Biochemist: The target is a RelE/StbE family type II toxin-antitoxin mRNA interferase toxin from Methanosarcinales incertae sedis: MYALFITNKVKKEIKKVPKQPLNRIYEAIESLKKEPRPKGALKIKGNEGYRLRVGDYRILYAVNDHDQVVYIYRVKSRGAVYK

The starting binder is a nanobody: QVQLVESGGGVVQPGRSLRLSCAASGSISSIVIMGWYRQAPGKQRELVASINNDGDTTNYADSVKGRFTISRDNSKNTMYLQMNSLKPEDTAVYYCYARTLETFGADNPESAAYWGQGTQVTVSS

The two are predicted to dock like this:
Amino acid sequence: MYALFITNKVKKEIKKVPKQPLNRIYEAIESLKKEPRPKGALKIKGNEGYRLRVGDYRILYAVNDHDQVVYIYRVKSRGAVYK
Amino acid sequence: QVQLVESGGGVVQPGRSLRLSCAASGSISSIVIMGWYRQAPGKQRELVASINNDGDTTNYADSVKGRFTISRDNSKNTMYLQMNSLKPEDTAVYYCYARTLETFGADNPESAAYWGQGTQVTVSS
């Protein structure tokens, strides 16, 4: 099972996410500990890792198999504005 | 570039403790993970523990859980490994390592890390 590491940037980003999408994001992130490369994950060009869609949000993360770590470095929405 | 300098290794009896230190300097703002690997004679280098930049997320190898504690002091840019209840099987060269996000998942992730010079820990009667 992989360890889950989250950046300070992501901690700030998730504070802006409404409760229901946030719950889905947490569930998706937790599932990465058992399977860091699920079928819905798209590999990002180069060595930046993967992108996983969760509703209107994208989770950007990197994987190191030697360290057994999943590193979440962005959670962003596609053009969504919350008022 | 990042420089890592370990200290704190030594020879101790089983059941005793040691504390390893790793001081980081250079382009340290790009570091996302630091930690420790170890290598016993004739064996491959294995992960011992890792810690994120904030110091609030840690990971441990099963063989050291409950005995070893990784921590960091960001005011000194120094990471520590407190090793309690040492066993003969903990005998190894301990290497501090650091990874940046840019090379985190590179094709050869071990070579993409920054490494210290290593410090010997020997646990023997």
């Amino acid at each position: 099972m992989y360890a889950l590491f989250i950046t300070n940037k992501v901690k700030k980003e998730i504070k802006k996410v409404p409760k229901q999408p946030l719950n889905r994001i947490y569930e998706a992130i937790e599932s990465l500990k058992k399977e860091p490369r699920p079928k819905g994950a798209l590999k990002i060009k180069g060595n930046e890792g993967y992108r996983l869609r969760v509703g209107d949000y994208r989770i950007l993360y990197a994987v190191n198999d030697h360290d057994q770590v999943v590193y979440i470095y962005r959670v962003k929405s596609r053009g969504a504005v919350y008022k | 570039q990042v420089q890592l300098v370990e200290s704190g290794g030594g020879v101790v009896q089983p059941g005793r403790s040691l504390r390893l230190s790793c001081a980081a300097s250079g382009s340290i703002s790009s570091i996302v993970i630091m930690g420790w690997y170890r290598q016993a004679p004739g064996k491959q280098r294995e992960l011992v523990a890792s810690i994120n930049n904030d110091g609030d997320t840690t990971n441990y190898a099963d063989s050291v859980k409950g005995r070893f504690t990784i921590s960091r002091d960001n005011s000194k840019n120094t990471m520590y490994l407190q090793m309690n209840s040492l066993k003969p099987e903990d005998t190894a060269v301990y290497y501090c390592y650091a990874r940046t996000l840019e090379t985190f998942g590179a094709d050869n992730p071990e070579s993409a890390a920054y490494w210290g010079q290593g410090t010997q820990v020997t646990v023997s009667s």

Where do they meet?

Structural biologist: Every structure and binding effect here is computed, not measured. Numbering runs sequentially along each chain, without an antibody scheme. The nanobody covers target strands bearing F5, A62, V69, Y71 and Y73. Its CDR2 reaches the target's helical N8, while CDR3 meets loop residues N47, H66 and D67.

Biochemist: Would P109L, in CDR3, make the binder better?

Structural biologist: Probably, yes, and it becomes the reference. Both residues rest against the target's H66, so the contacts don't explain the gain. Leucine may fit more comfortably or free the backbone.

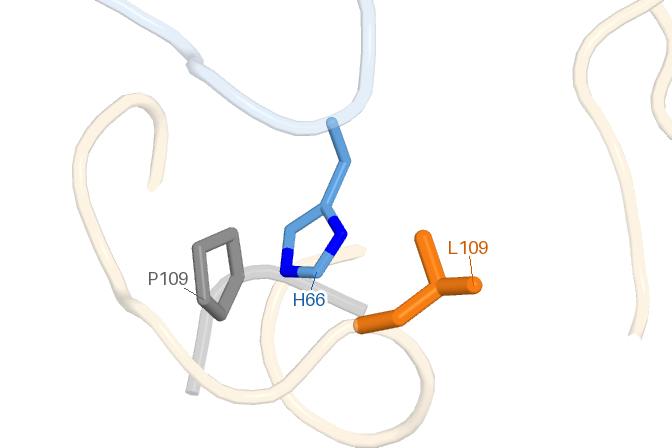
P109L beside target H66, with the old binder laid onto the new pose; in close-ups, old side chains are gray, new ones orange and target residues blue. These views use one predicted model apiece and draw its polar contacts as dashes; the description keeps to bonds found in a majority of the models.

Biochemist: So if I introduce N52I and E102R, does binding go down?

Structural biologist: No, it's predicted to go up, and we keep both. In CDR2, N52 touched only the target's F5, whereas isoleucine also reaches I6, T7 and Y71. In CDR3, E102 grazed the target's like-charged E48, where arginine forms a salt bridge. The binder's D54 also gains a backbone hydrogen bond with target N8. Either mutation could be responsible.

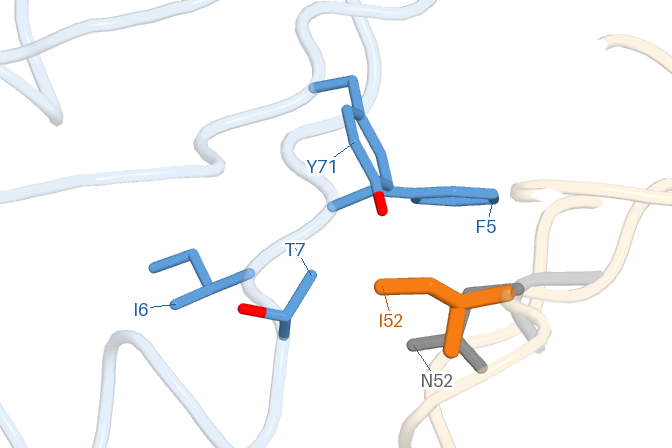
N52I with target F5, I6, T7 and Y71.

Biochemist: Is binding preserved with D54S and F104M?

Structural biologist: No, predicted binding is reduced. D54 lay against the target's T7 and N8, hydrogen bonding to N8 and K9; serine only brushes N8. In CDR3, F104 covered target A62, V63, N64, V69 and Y71, while methionine keeps just A62 and the backbone bond to N64. Either loss could matter.

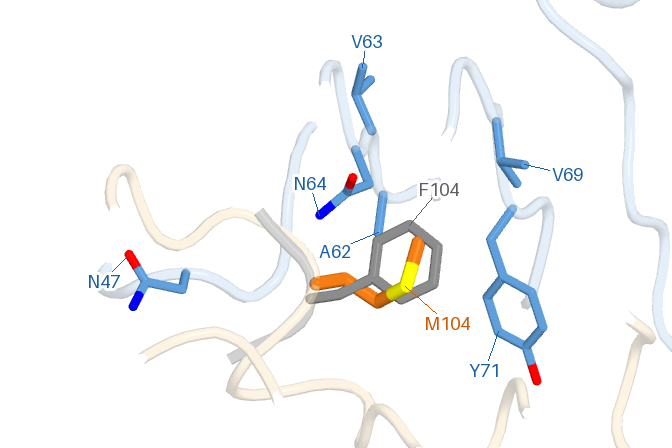
F104M with target N47, A62, V63, N64, V69 and Y71.

Biochemist: Would Y97F improve the binder?

Structural biologist: Probably not; it looks unchanged, so the reference stays. This CDR3 ring still meets the target's D67 but loses its hydrogen bond, which suggests the hydroxyl contributes little.

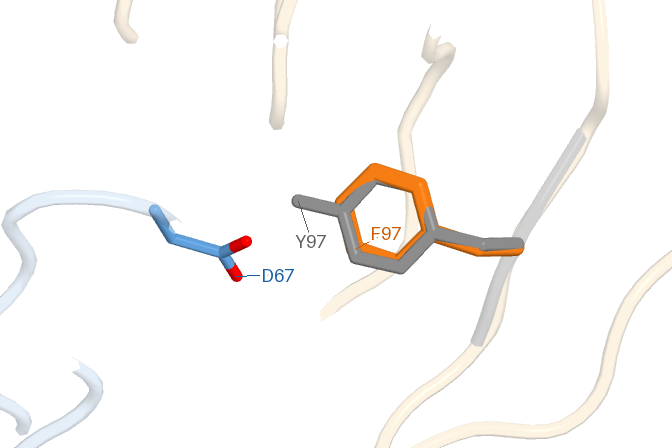
Y97F beside target D67.

Biochemist: If I introduce I33L and D54S, does binding fall?

Structural biologist: Yes, it drops in the model. In CDR1, I33 touched the target's F5 and Y71; leucine reaches only F5. Serine again gives up the hydrogen bonds of D54, and the binder's I52 loses target I6. This round can't separate the mutations.

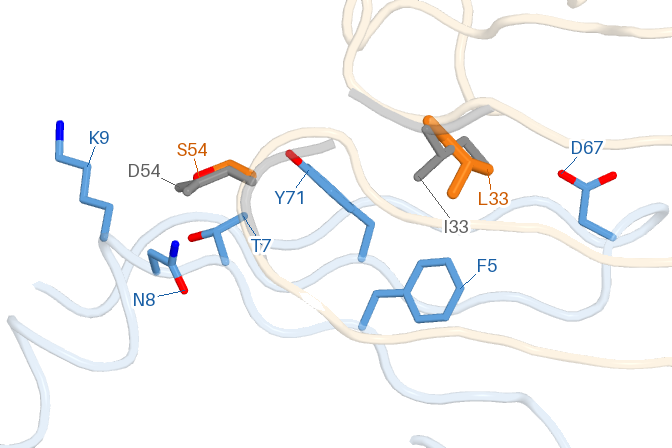
I33L and D54S with target F5, T7, N8, K9, D67 and Y71.

Biochemist: Does binding survive I52P with G105L?

Structural biologist: It's predicted to weaken. Proline keeps only the target's F5 from isoleucine's broad contact, and the binder's D54 loses its backbone pairing with N8. In CDR3, G105 skimmed target V63; leucine meets E48 and A62, but the binder's R99 and L101 lose target N64 and Y73, respectively. Either mutation might distort its loop.

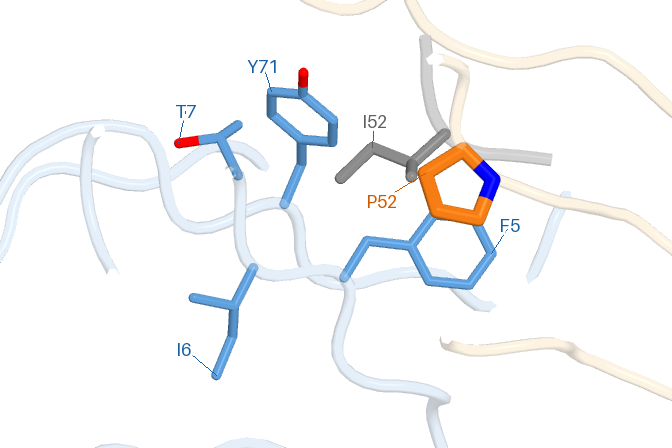
I52P with target F5, I6, T7 and Y71.

Biochemist: Would D54T with F104L make a better binder?

Structural biologist: Probably not; it looks worse. Threonine hardly reaches the target's N8 and lacks the aspartate's hydrogen bonds. Leucine retains target A62, N64 and Y71 but misses V63 and V69, perhaps because it is smaller than the ring. The binder's I52 also slips off target I6 and T7.

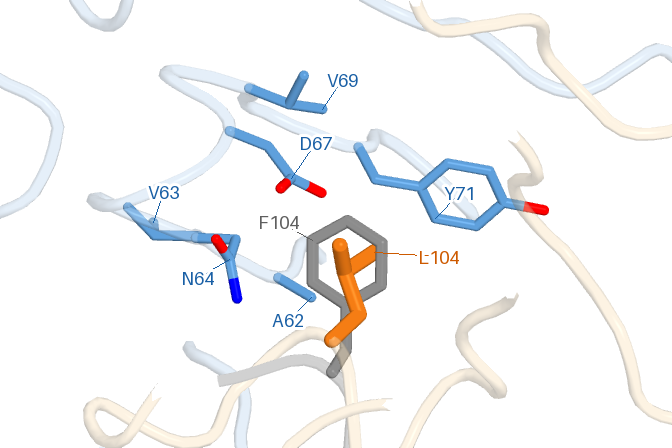
F104L with target A62, V63, N64, D67, V69 and Y71.

Biochemist: And with G55I and F104V, does binding go down?

Structural biologist: Yes, it's expected to drop sharply. No reliable complex emerges, so there are no new contacts to read. G55 sat in CDR2 just beside the target's N8, where isoleucine might crowd the loop, and valine is probably too short to replace F104.

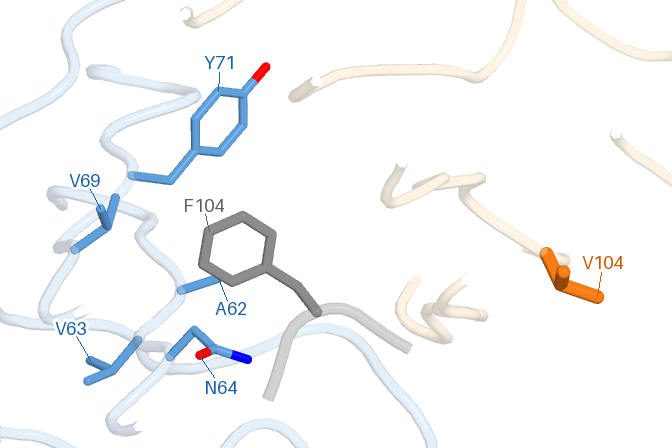
F104V laid onto the reference pose, with target A62, V63, N64, V69 and Y71.

Biochemist: Is binding preserved with D54S alone?

Structural biologist: No, the prediction has it reduced. Serine only grazes the target's T7 and N8, and the hydrogen bonds to N8 and K9 disappear. Aspartate suits exposed backbone amides near the start of a helix, which may be its role here. This loss could explain the earlier D54S rounds without their partner mutations.

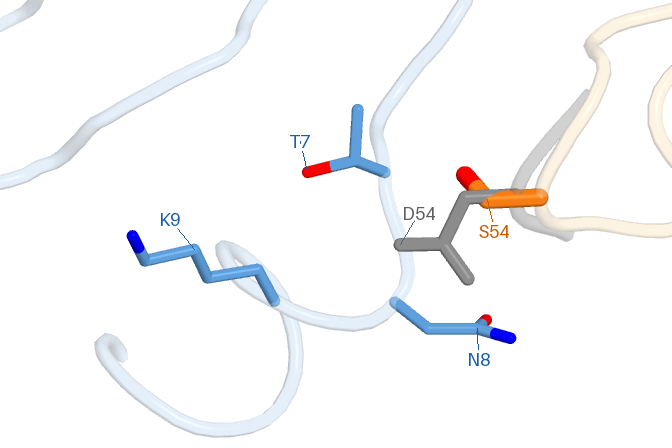
D54S with target T7, N8 and K9.

Biochemist: Would D54L help?

Structural biologist: Probably not; it looks far worse, with no trustworthy pose. Leucine is close to aspartate in shape, but its side chain can't accept hydrogen bonds from the target's N8 and K9. I infer that this spot needs the polar group.

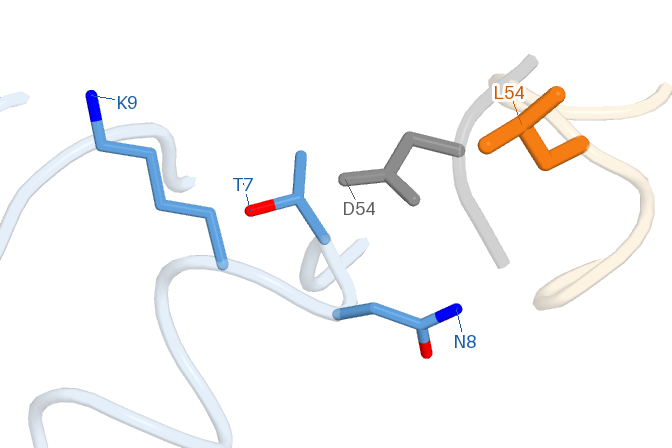
D54L laid onto the reference pose, with target T7, N8 and K9.

Biochemist: So if I introduce L101I, does binding go down?

Structural biologist: Yes, computed binding drops. This CDR3 leucine touched the target's E48, Y71 and Y73; isoleucine keeps only the tyrosines, perhaps because it branches nearer the backbone. Farther away, the binder's D56 loses its salt bridge with target K11.

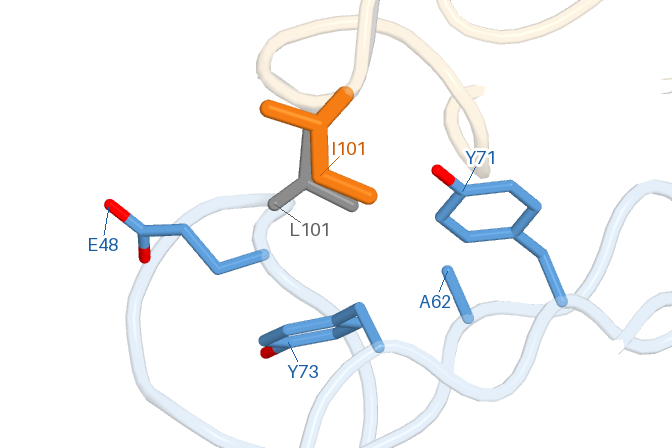
L101I with target E48, A62, Y71 and Y73.

Biochemist: Is binding preserved in the Y97F, R99Y variant?

Structural biologist: Preserved and improved, by prediction, so this becomes the reference. In CDR3, Y99 trades arginine's salt bridge with target D67 for a hydrogen bond, still lying against N64 and D67, while F97 now scarcely meets D67. The binder's A106 and L109 gain backbone hydrogen bonds to target H66, though Y37 loses its bond there and D54 loses one to N8. Since Y97F alone looked neutral, R99Y is the likelier cause, possibly helped by its partner.

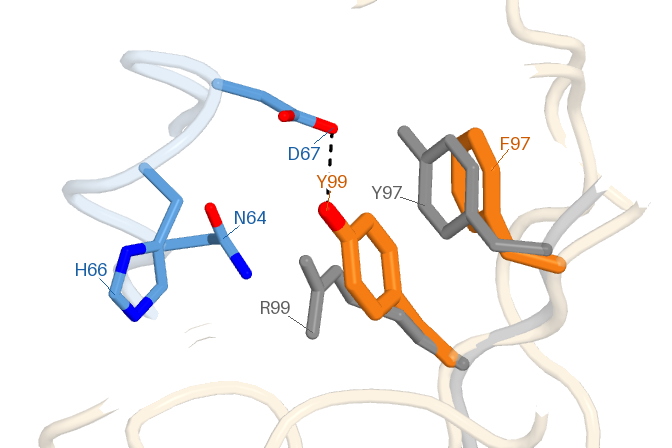
Y97F and R99Y with target N64, H66 and D67.

Biochemist: Would R102Q with L109E make the binder better?

Structural biologist: Probably not; it looks much worse, and the model can't place it with confidence. R102 bonded to the target's G46 backbone and paired with E48, a salt bridge glutamine can't make. Glutamate replaces the leucine against target H66, bringing negative charge near D67. Either could hurt.

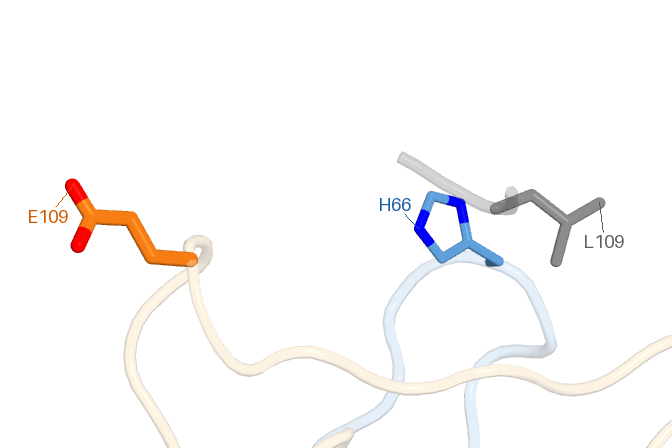
L109E laid onto the reference pose, beside target H66.

Biochemist: If I introduce F104L and A106L, does binding fall?

Structural biologist: Yes, steeply in the prediction, leaving no dependable pose. Leucine covered less than F104 earlier, and extra bulk at 106 might disturb that residue's backbone bond to the target's H66. Neither is tested alone.

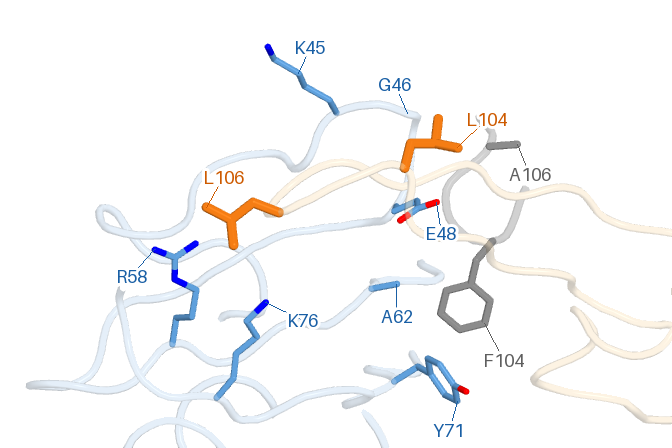
F104L and A106L laid onto the reference pose, with target K45, G46, E48, R58, A62, Y71 and K76.

Biochemist: Is binding maintained with D54E and N59S?

Structural biologist: No, it's predicted to be greatly reduced. Glutamate keeps the charge but only brushes the target's T7, N8 and K9, losing the hydrogen bonds, so length seems to matter too. Serine at 59, in CDR2, touches target F5 as asparagine did. The binder's A106 also loses its bond to target H66. I suspect D54E, but it isn't isolated.

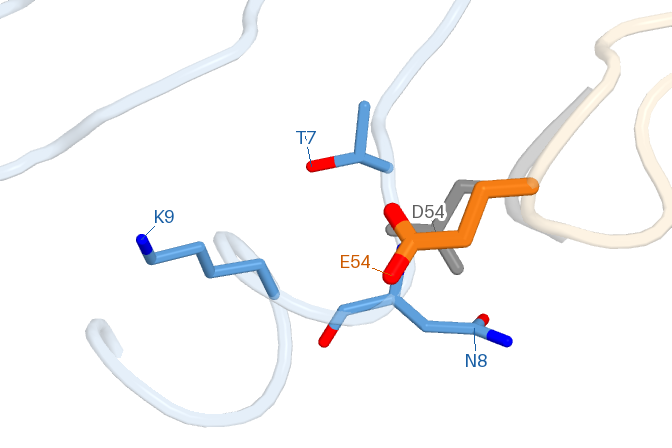
D54E with target T7, N8 and K9.

Biochemist: Would G105R be an improvement?

Structural biologist: Probably not; it looks far worse. Glycine skimmed the target's V63, and arginine makes only glancing contact with N47 and V63. The pose shifts, separating the binder's L47, Y99 and L101 from target D67, N64 and E48, respectively. The loop may need glycine's small size or flexibility.

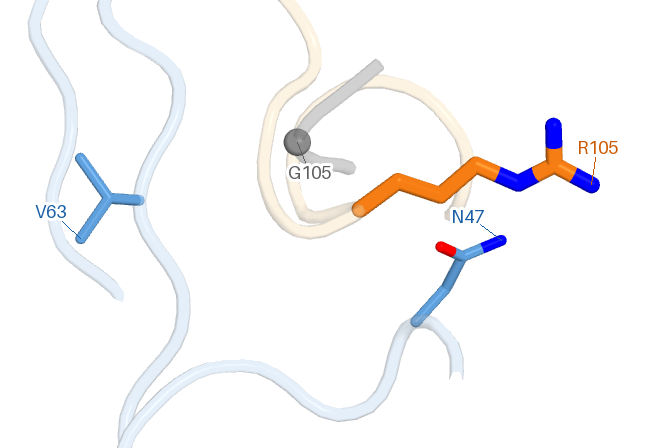
G105R with target N47 and V63.

Biochemist: So with I33T and D54K, does binding go down?

Structural biologist: Yes, predicted binding falls a long way, with no convincing complex. Threonine offers less hydrophobic surface to the target's F5 and Y71. Lysine can't accept the hydrogen bonds aspartate did, and brings positive charge near target K9. Both could contribute.

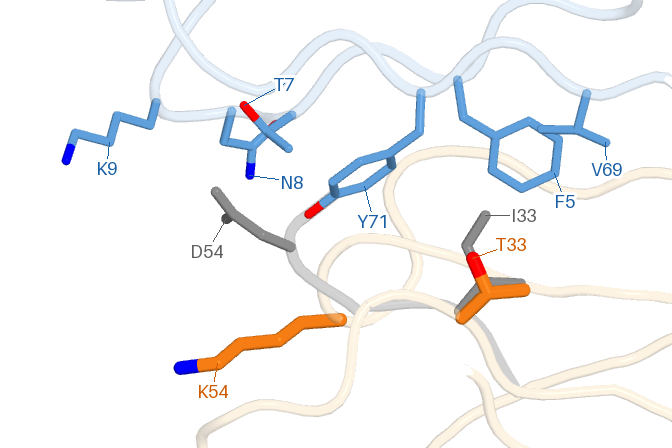
I33T and D54K laid onto the reference pose, with target F5, T7, N8, K9, V69 and Y71.

Biochemist: Which design comes out best?

Structural biologist: The one carrying N52I, Y97F, R99Y, E102R and P109L. It's predicted to bind far better than the start, with a confidently modelled interface: QVQLVESGGGVVQPGRSLRLSCAASGSISSIVIMGWYRQAPGKQRELVASIINDGDTTNYADSVKGRFTISRDNSKNTMYLQMNSLKPEDTAVYYCFAYTLRTFGADNLESAAYWGQGTQVTVSS

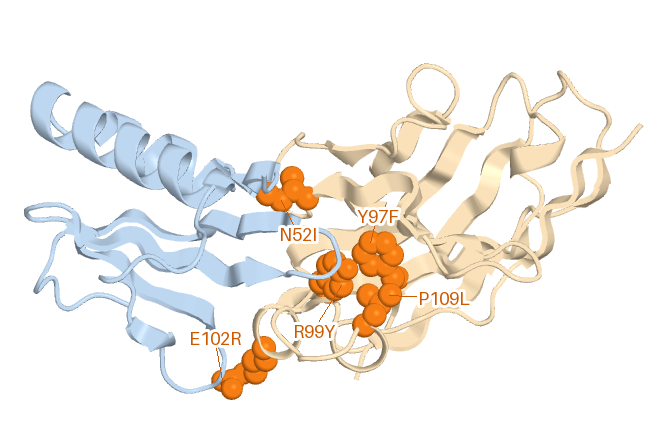
The final complex, with the target pale blue, the binder pale orange and side chains that differ from the start as orange spheres.

Biochemist: What does this target want from a binder?

Structural biologist: The predictions favor hydrophobic cover for its strands: binder I33 and I52 over F5 and Y71, L101 against Y71 and Y73, and F104 across A62 to N64, V69 and Y71. Around that, they favor binder D54 at the target's N8 and K9 backbone, R102 opposite E48, Y99 by N64 and D67, and L109 against H66. The hydroxyl at 97 looks dispensable.

They argue against replacing D54, even with glutamate, putting isoleucine at 101, or adding bulk at 105. Shrinking F104 also looks risky, although that evidence, like the case for I33, I52 and R102, comes only from paired mutations.